Nanobody design against a DUF4136 domain-containing protein from Nitrosomonas

The surface covered by the nanobody consisted of strands, neighbouring loops and short stretches of helix on the target, a Nitrosomonas DUF4136 domain-containing protein. It mixed exposed hydrophobic side chains with charged ones. All structures and binding effects described here were computed, not measured.

Target sequence: MTIRKLTLVFVYTALLGMMAGCASFDRVAVTKFEPTRTDANAQFFKFTAFADAAYPLTSEEAERIRIDWLETWLRDNNYDAKRYEVISRVPVLRKKGVFGDIYDIFYEVRVAK

Starting nanobody: QVQLQESGGGLVQAGGSLRLSCAVSGSNFRILIVDWYRQAPGKQRELVASLNSVGSTYYADSVKGRFTITRDNAKNTVYLQMNSLKPEDTAVYYCHADVWDRSSSEGYRYYWGQGTQVTVSS

Folding the sequences together gives this model.
């Protein structure tokens, strides 16, 4: 077990309690960032965001904002926010609505050790 | 968990007004859409008004011009102002919300309130 793996688990837990108090509360309130697995070469995360009328699924600006939220999570967990890879992005339709649809968006993120 | 509680219903004479409230309580959530539905005895539940996260609104034709949906973000409360009430508006009114719920395993959730009775006498 590496020191970075132990630090990540501790920092992730503390982030929800401590870093949320110091970081952007709105970003923490509207996304989830969860460790999933680790192997010899990388740490993996599930990043969960959403799309709605304010942040449409196909808007380049909305996607830039969602990626900024992910990069803030990486920085807050002491990762280099320029050295990650999104290995999958899966939008899931949750509701079809008159004002536009609501999606959950699931990203799998890989960070090299 | 998120909970919705309606209030403000009651008995009113035709031509009168009522203001319904839907208080949204809980932690770690963001309201995406709030709706008011109503159900009269023997009828199907119908959508009355809707408000989304960018302030866009929808009203059923039967209430357009008489009902107004608004939101107080500081109180996490949504209102339905009902003016020029008619006996046909008699129903149980339900608050419904589409929410991003951080405590949920999936993010997206929806919730119903318990309903509040509105009775319009002639």
């Amino acid at each position: 077990m590496t020191i970075r793996k132990l630090t990540l688990v501790f920092v992730y837990t503390a982030l929800l309690g401590m870093m949320a108090g110091c970081a952007s509360f709105d970003r923490v309130a509207v996304t989830k960032f969860e460790p999933t697995r680790t192997d010899a070469n990388a740490q993996f995360f599930k990043f969960t965001a959403f799309a709605d009328a304010a942040y449409p699924l196909t808007s380049e600006e909305a996607e830039r904002i969602r990626i900024d939220w992910l990069e803030t999570w990486l920085r807050d967990n002491n990762y280099d926010a320029k050295r990650y890879e999104v290995i999958s992005r899966v939008p899931v339709l949750r509701k079809k609505g008159v004002f536009g649809d609501i999606y959950d968006i699931f990203y799998e993120v890989r960070v090299a050790k | 968990q998120v909970q919705l509680q309606e209030s403000g219903g009651g008995l009113v004479q035709a031509g009168g007004s009522l203001r319904l409230s839907c208080a949204v309580s809980g932690s770690n959530f963001r309201i995406l859409i709030v709706d008011w539905y109503r159900q009269a005895p023997g009828k199907q539940r119908e959508l009355v008004a809707s408000l989304n996260s960018v302030g866009s609104t929808y009203y059923a034709d039967s209430v357009k011009g008489r009902f107004t949906i608004t939101r107080d973000n500081a109180k996490n409360t949504v209102y339905l102002q009902m003016n020029s009430l008619k006996p046909e508006d008699t129903a149980v009114y339900y608050c419904h919300a589409d929410v991003w719920d951080r405590s949920s395993s999936e993010g997206y959730r929806y919730y119903w309130g318990q309903g509040t009775q509105v009775t319009v006498s002639s």

Residues are numbered sequentially along each chain, not by an antibody scheme. Each step changed the parent, meaning the best nanobody so far. Target residues are always identified as such, and all others belong to the binder.

Step 1. The changes were D35→R in CDR1 and Y108→T in CDR3. D35 had formed a salt bridge with target K95, while Y108 lay against target R94 and I102 and hydrogen-bonded through the backbone to target D104. With both in place, predicted engagement was far worse than the parent's. No reliable pose emerged. Arginine beside a lysine and the loss of an aromatic ring were both plausible causes.

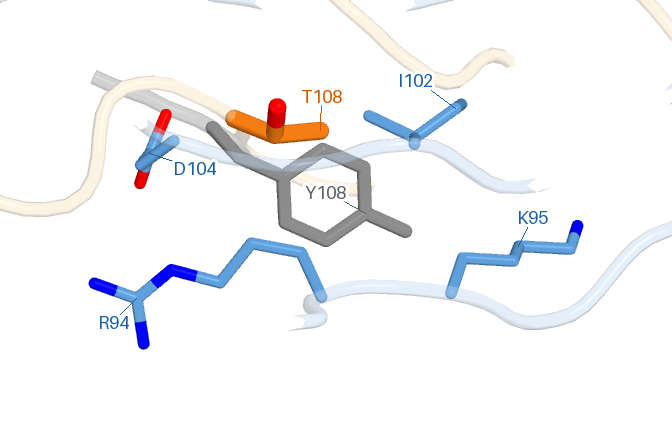
Y108→T on the parent's pose near target R94, K95, I102 and D104, with the old side chain gray, the new one orange and target residues blue. In every panel, a dashed line is a polar contact in that particular model; some don't hold up in repeat predictions, and the text doesn't count them.

Step 2. In CDR2, S56→W and T57→E replaced a serine resting on target F99 and a threonine that only grazed it. Predicted binding surpassed the parent's. W56 reached target A53 as well as F99, while E57 stayed peripheral. I33 and Y58 gained contacts with target F99 and V98 respectively. The indole probably covered this hydrophobic patch more fully, although neither change was tested alone. Both were carried forward.

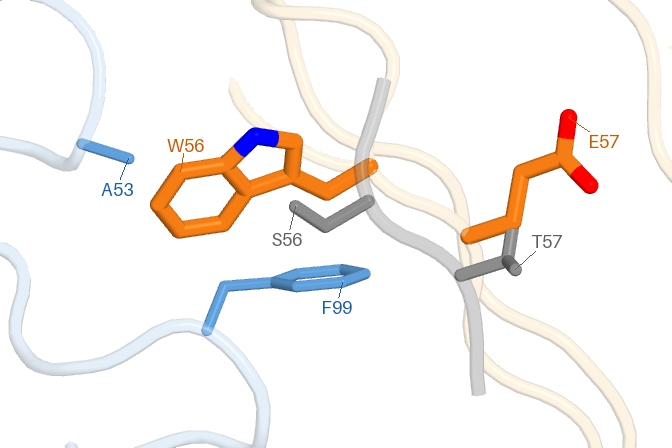
S56→W and T57→E beside target A53 and F99.

Step 3. W100→F altered a CDR3 residue that had contacted target A29 through K32, T48 and F50. Predicted affinity improved. F100 gave up target A29 and gained A49, suggesting that the smaller ring fitted better against the strand. The salt bridge from D35 to target K95 disappeared, so it seemed dispensable. This variant became the parent.

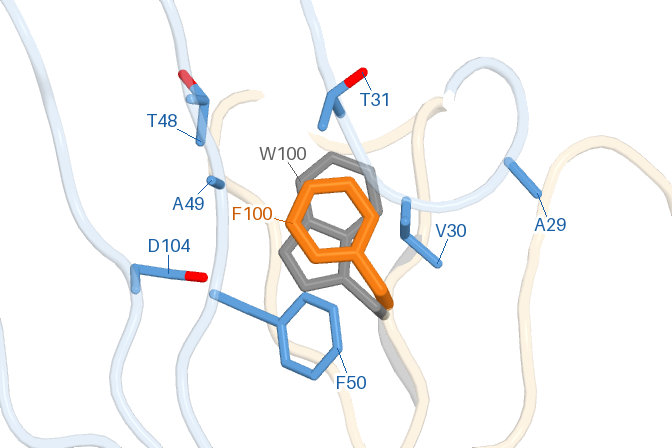
W100→F among target A29, V30, T31, T48, A49, F50 and D104.

Step 4. L32→F in CDR1 came with S50→A and E57→T. L32 had touched target F50, and S50 had touched target F99, which E57 merely brushed. Computed affinity turned out lower, and the parent stayed. F32 added target D52 and I102, and A50 still met target F99, but E106 lost its salt bridge to target R94. The cost could not be assigned to one change.

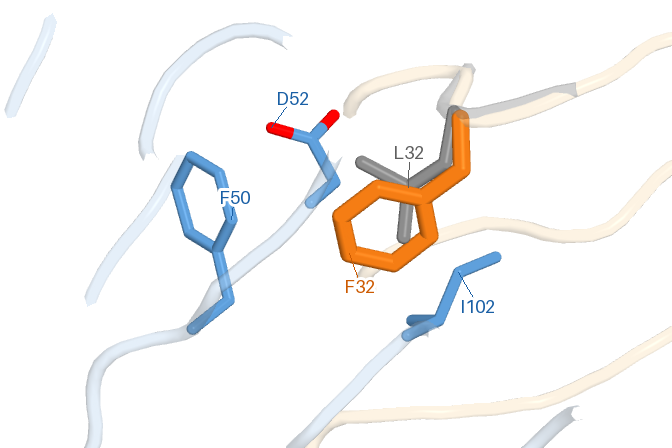
L32→F near target F50, D52 and I102, with the parent overlaid on the new pose.

Step 5. This step combined L51→A, Y58→S and D98→E. L51 had scarcely reached target F99, Y58 had covered target V98 and F99, and D98 in CDR3 had paired with target K95 and touched target I102. The variant was predicted to engage the target far less well, with no dependable pose. Removing the ring or lengthening the acid could each have contributed.

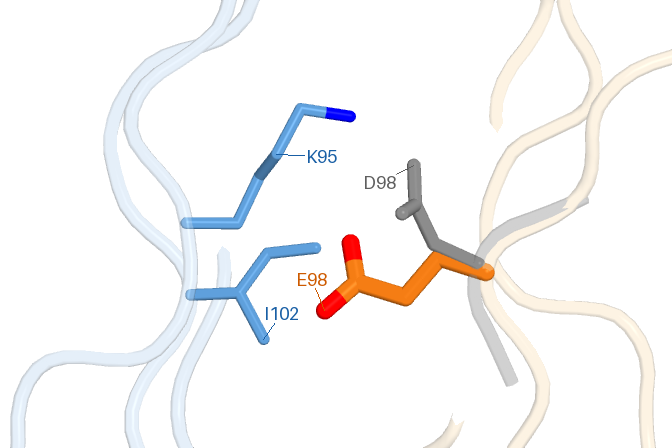
D98→E on the parent's pose beside target K95 and I102.

Step 6. D98→S replaced the partner of target K95, and S104→D replaced a residue with a backbone hydrogen bond to target K32. Modelled binding trailed the parent's by a wide margin. The pose was uncertain, but serine could not have kept the salt bridge, which offered one explanation.

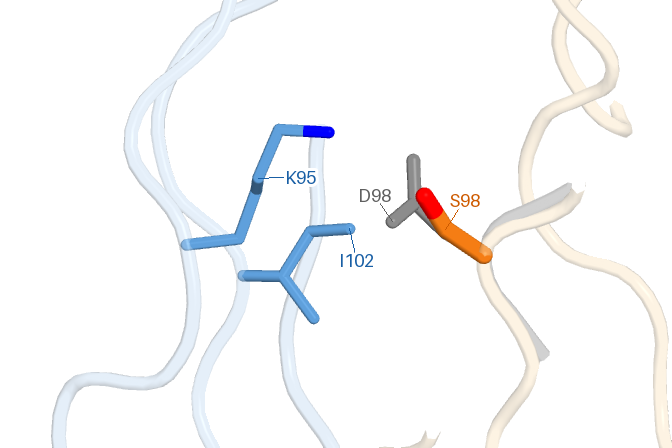
D98→S on the parent's pose beside target K95 and I102.

Step 7. The changes were S50→I and E57→S, both near target F99, and D98→M, opposite target K95. Predicted affinity worsened sharply, and the binder could not be placed with confidence. Methionine removed a complementary charge, and branched isoleucine may have crowded position 50.

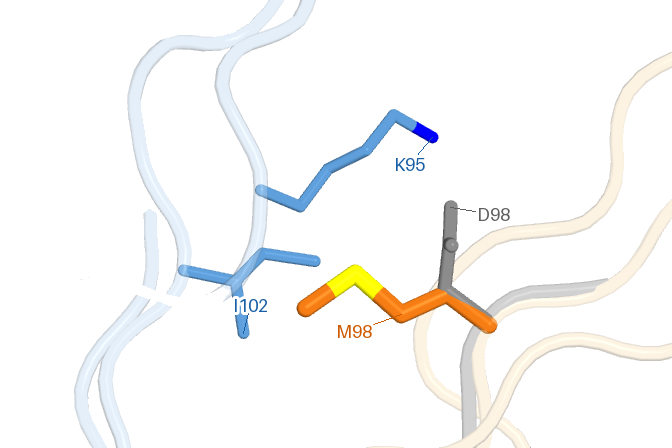
D98→M on the parent's pose beside target K95 and I102.

Step 8. Y58→M, G107→N and Y108→W were made together. Y58 had covered target V98 and F99. G107 and Y108 had made backbone hydrogen bonds with target D104, and Y108 also touched target R94, K95 and I102. Expected affinity came out far lower. No trustworthy pose was found, though two larger neighbours might have distorted CDR3.

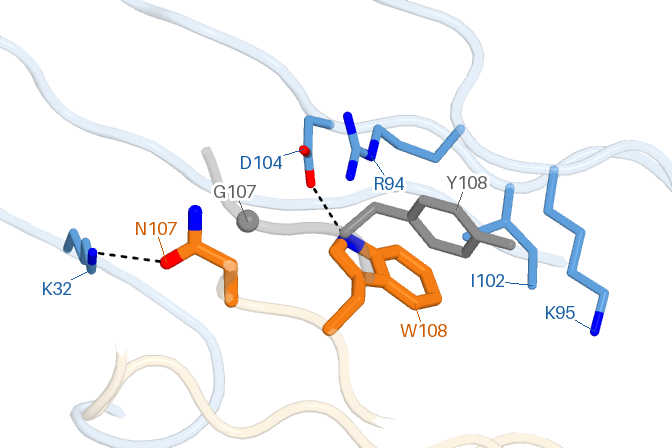
Y108→W and G107→N near target K32, R94, K95, I102 and D104.

Step 9. Y58→R alone replaced the ring lying over target V98 and F99. With arginine there, modelled engagement was far weaker than the parent's. R58 still touched target F99 but traded packing on target V98 for a hydrogen bond to its backbone. A flexible, charged side chain was probably a poor cover for this hydrophobic loop.

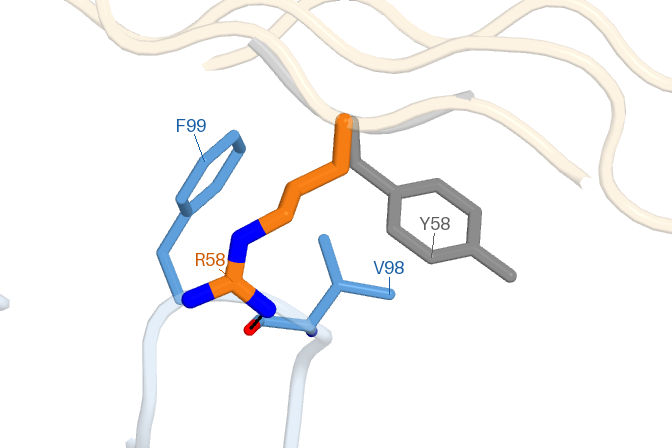
Y58→R beside target V98 and F99, with the parent overlaid on the new pose.

Step 10. F100→W was paired with E106→Y in CDR3. F100 had touched target V30 through K32 and T48 through F50, and E106 had formed a salt bridge with target R94. Predicted binding fell short of the parent's. W100 lacked the contact with target A49, and Y106 leaned on target R94 without pairing its charge. Step 3 suggested that tryptophan explained at least part of the loss.

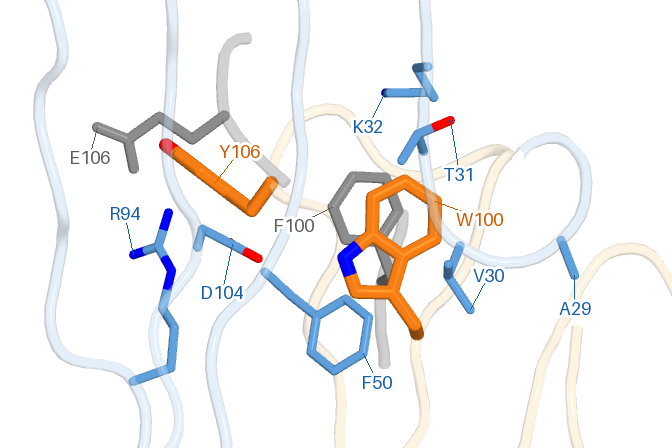
F100→W and E106→Y near target A29, V30, T31, K32, F50, R94 and D104.

Step 11. I33→L, F100→I and E106→L altered residues that had met, respectively, target F99 and I102, the patch around target F50, and target R94. Computed affinity dropped steeply, and no convincing pose remained. An aromatic ring and a charge were lost together, so their effects could not be separated.

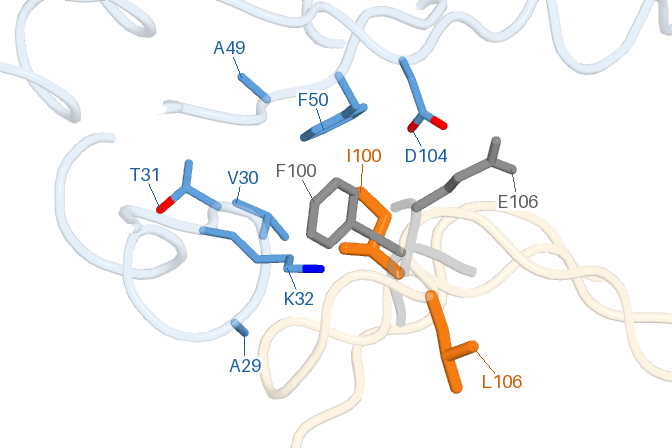
F100→I and E106→L on the parent's pose near target A29, V30, T31, K32, A49, F50 and D104.

Step 12. S50→M alone lengthened a small residue lying against target F99. Predicted affinity proved far lower, without a reliable pose. Despite its hydrophobic neighbour, this position apparently had little room for a long side chain.

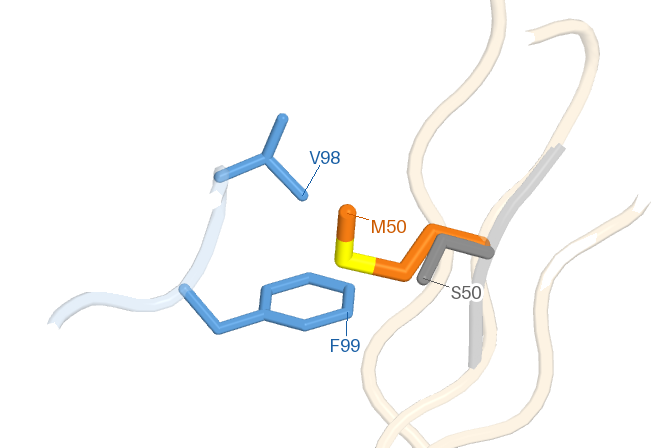
S50→M on the parent's pose beside target V98 and F99.

Step 13. L32→F and E57→T returned, now with V54→L in CDR2. L32 had touched target F50, V54 had touched target A54, and E57 had skimmed target F99. With these in place, the target was engaged better in the model than by the parent. F32 spanned target F50, D52 and I102, L54 added target A53, and R30 moved its salt bridge from target D26 to target D52. Step 4 had shared two of these changes, so L54 probably helped, A50 had hurt, or both. All three were carried forward.

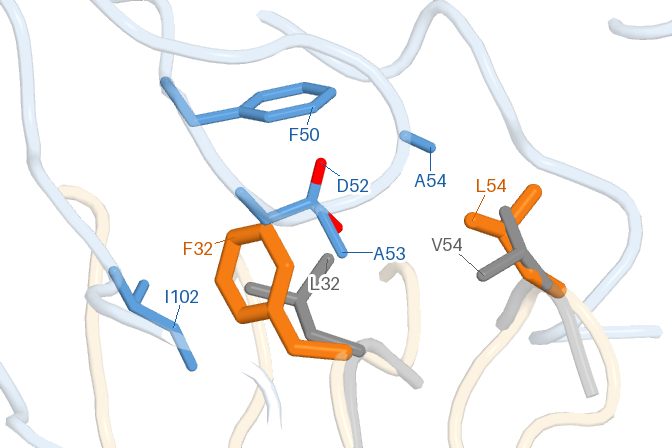
L32→F and V54→L near target F50, D52, A53, A54 and I102, with the parent overlaid on the new pose.

Step 14. G107→N added a side chain where glycine had lightly touched target T48 and D104. Predicted binding lagged far behind the parent's. N107 hydrogen-bonded to target K32 and packed against it and target T48, but the pose shifted and R30 lost target F50 and D52. The loop probably needed glycine's compactness or backbone freedom.

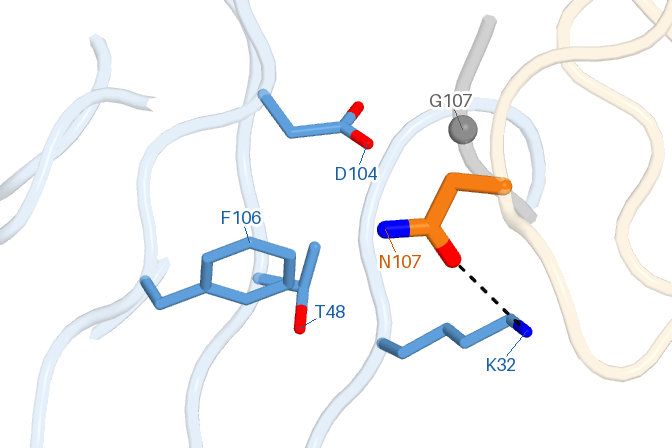
G107→N among target K32, T48, D104 and F106.

Step 15. V34→F in CDR1 and S50→V replaced residues resting on target F25 and F99, respectively. Expected affinity worsened greatly, and the pose was unresolved. Crowding was plausible at either site, and at position 50 it agreed with steps 7 and 12.

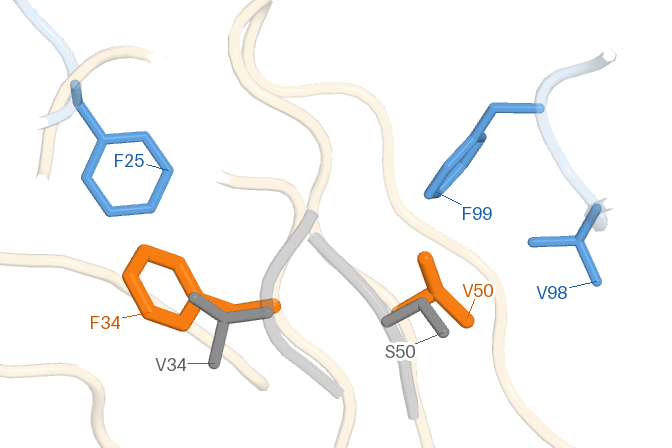
S50→V and V34→F on the parent's pose near target F25, V98 and F99.

Step 16. N52→H changed another CDR2 residue bordering target F99. Modelled affinity turned out lower. H52 kept that contact and hydrogen-bonded to target D52, but the binder shifted, and R30 and F32 both lost target D52. The new bond seemingly did not repay the disturbance.

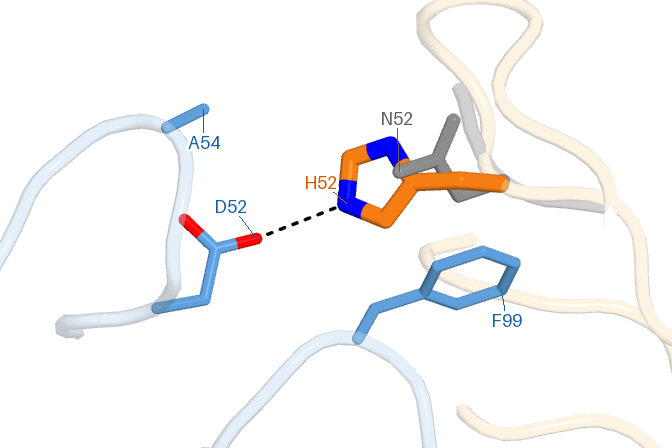
N52→H near target D52, A54 and F99, with the parent overlaid on the new pose.

Step 17. S27→H in CDR1 accompanied Y58→L. S27 had made no stable target contact, whereas Y58 had covered target V98 and F99. This variant was predicted to engage the target much less well than the parent. H27 made no stable contact either, L58 kept only target F99, and the pose moved. As in step 9, losing the ring was the likelier cause.

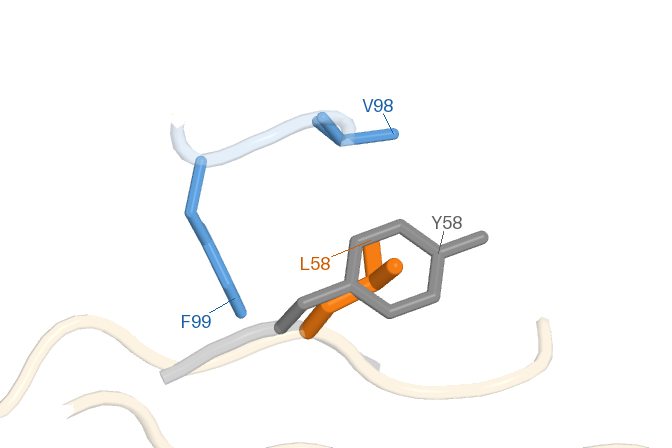
Y58→L beside target V98 and F99.

Step 18. E106→D shortened the acid that had paired with target R94 while lying near the like charge of target D104. Computed binding trailed the parent's badly. D106 touched target R94 without a salt bridge, the pose shifted, and Y108 lost target K95. Reach apparently mattered as well as charge.

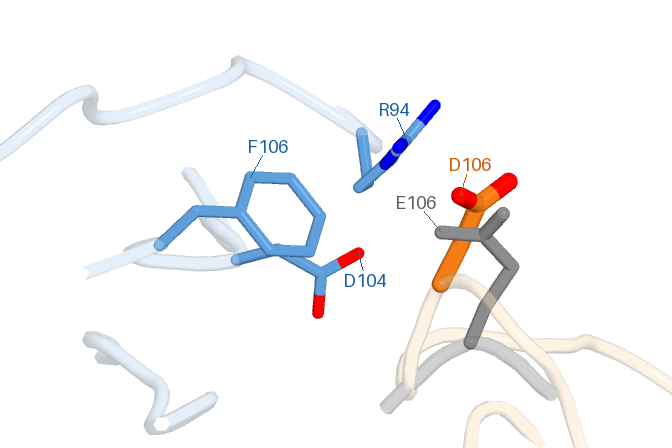
E106→D near target R94, D104 and F106.

The best design overall came from step 13. It carried L32→F, V54→L, S56→W and W100→F, with position 57 back to threonine. Its interface was modelled with confidence, and its predicted binding was far better than the starting nanobody's.

Final nanobody: QVQLQESGGGLVQAGGSLRLSCAVSGSNFRIFIVDWYRQAPGKQRELVASLNSLGWTYYADSVKGRFTITRDNAKNTVYLQMNSLKPEDTAVYYCHADVFDRSSSEGYRYYWGQGTQVTVSS

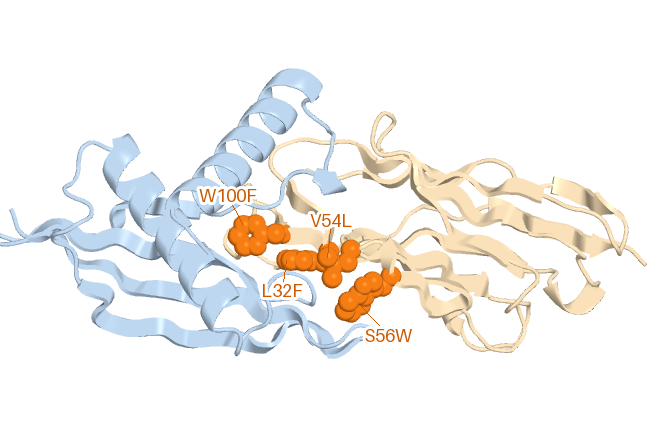
The final complex, with the target pale blue, the binder pale orange and side chains that differ from the start as orange spheres.

The predictions favored broad hydrophobic cover of two target patches. Around target F50, phenylalanine outperformed tryptophan at position 100, and the best design added F32 there, with R30 pairing with target D52. Over target A53, A54, V98 and F99, it used L54, W56 and Y58, although only the tyrosine was supported by a single change. I31, V34 and framework V78 also rested on target F25.

Among charged contacts, the predictions favored a full-length glutamate at 106 for target R94. They also supported keeping D98 opposite target K95 and Y108 beside target R94 and I102, though these were changed only in combinations. They argued against enlarging S50, N52 or G107 and against replacing the ring of Y58. At positions 52, 58 and 107, new hydrogen bonds came with weaker predicted binding, so preserving the existing fit appeared to matter more than adding a polar contact.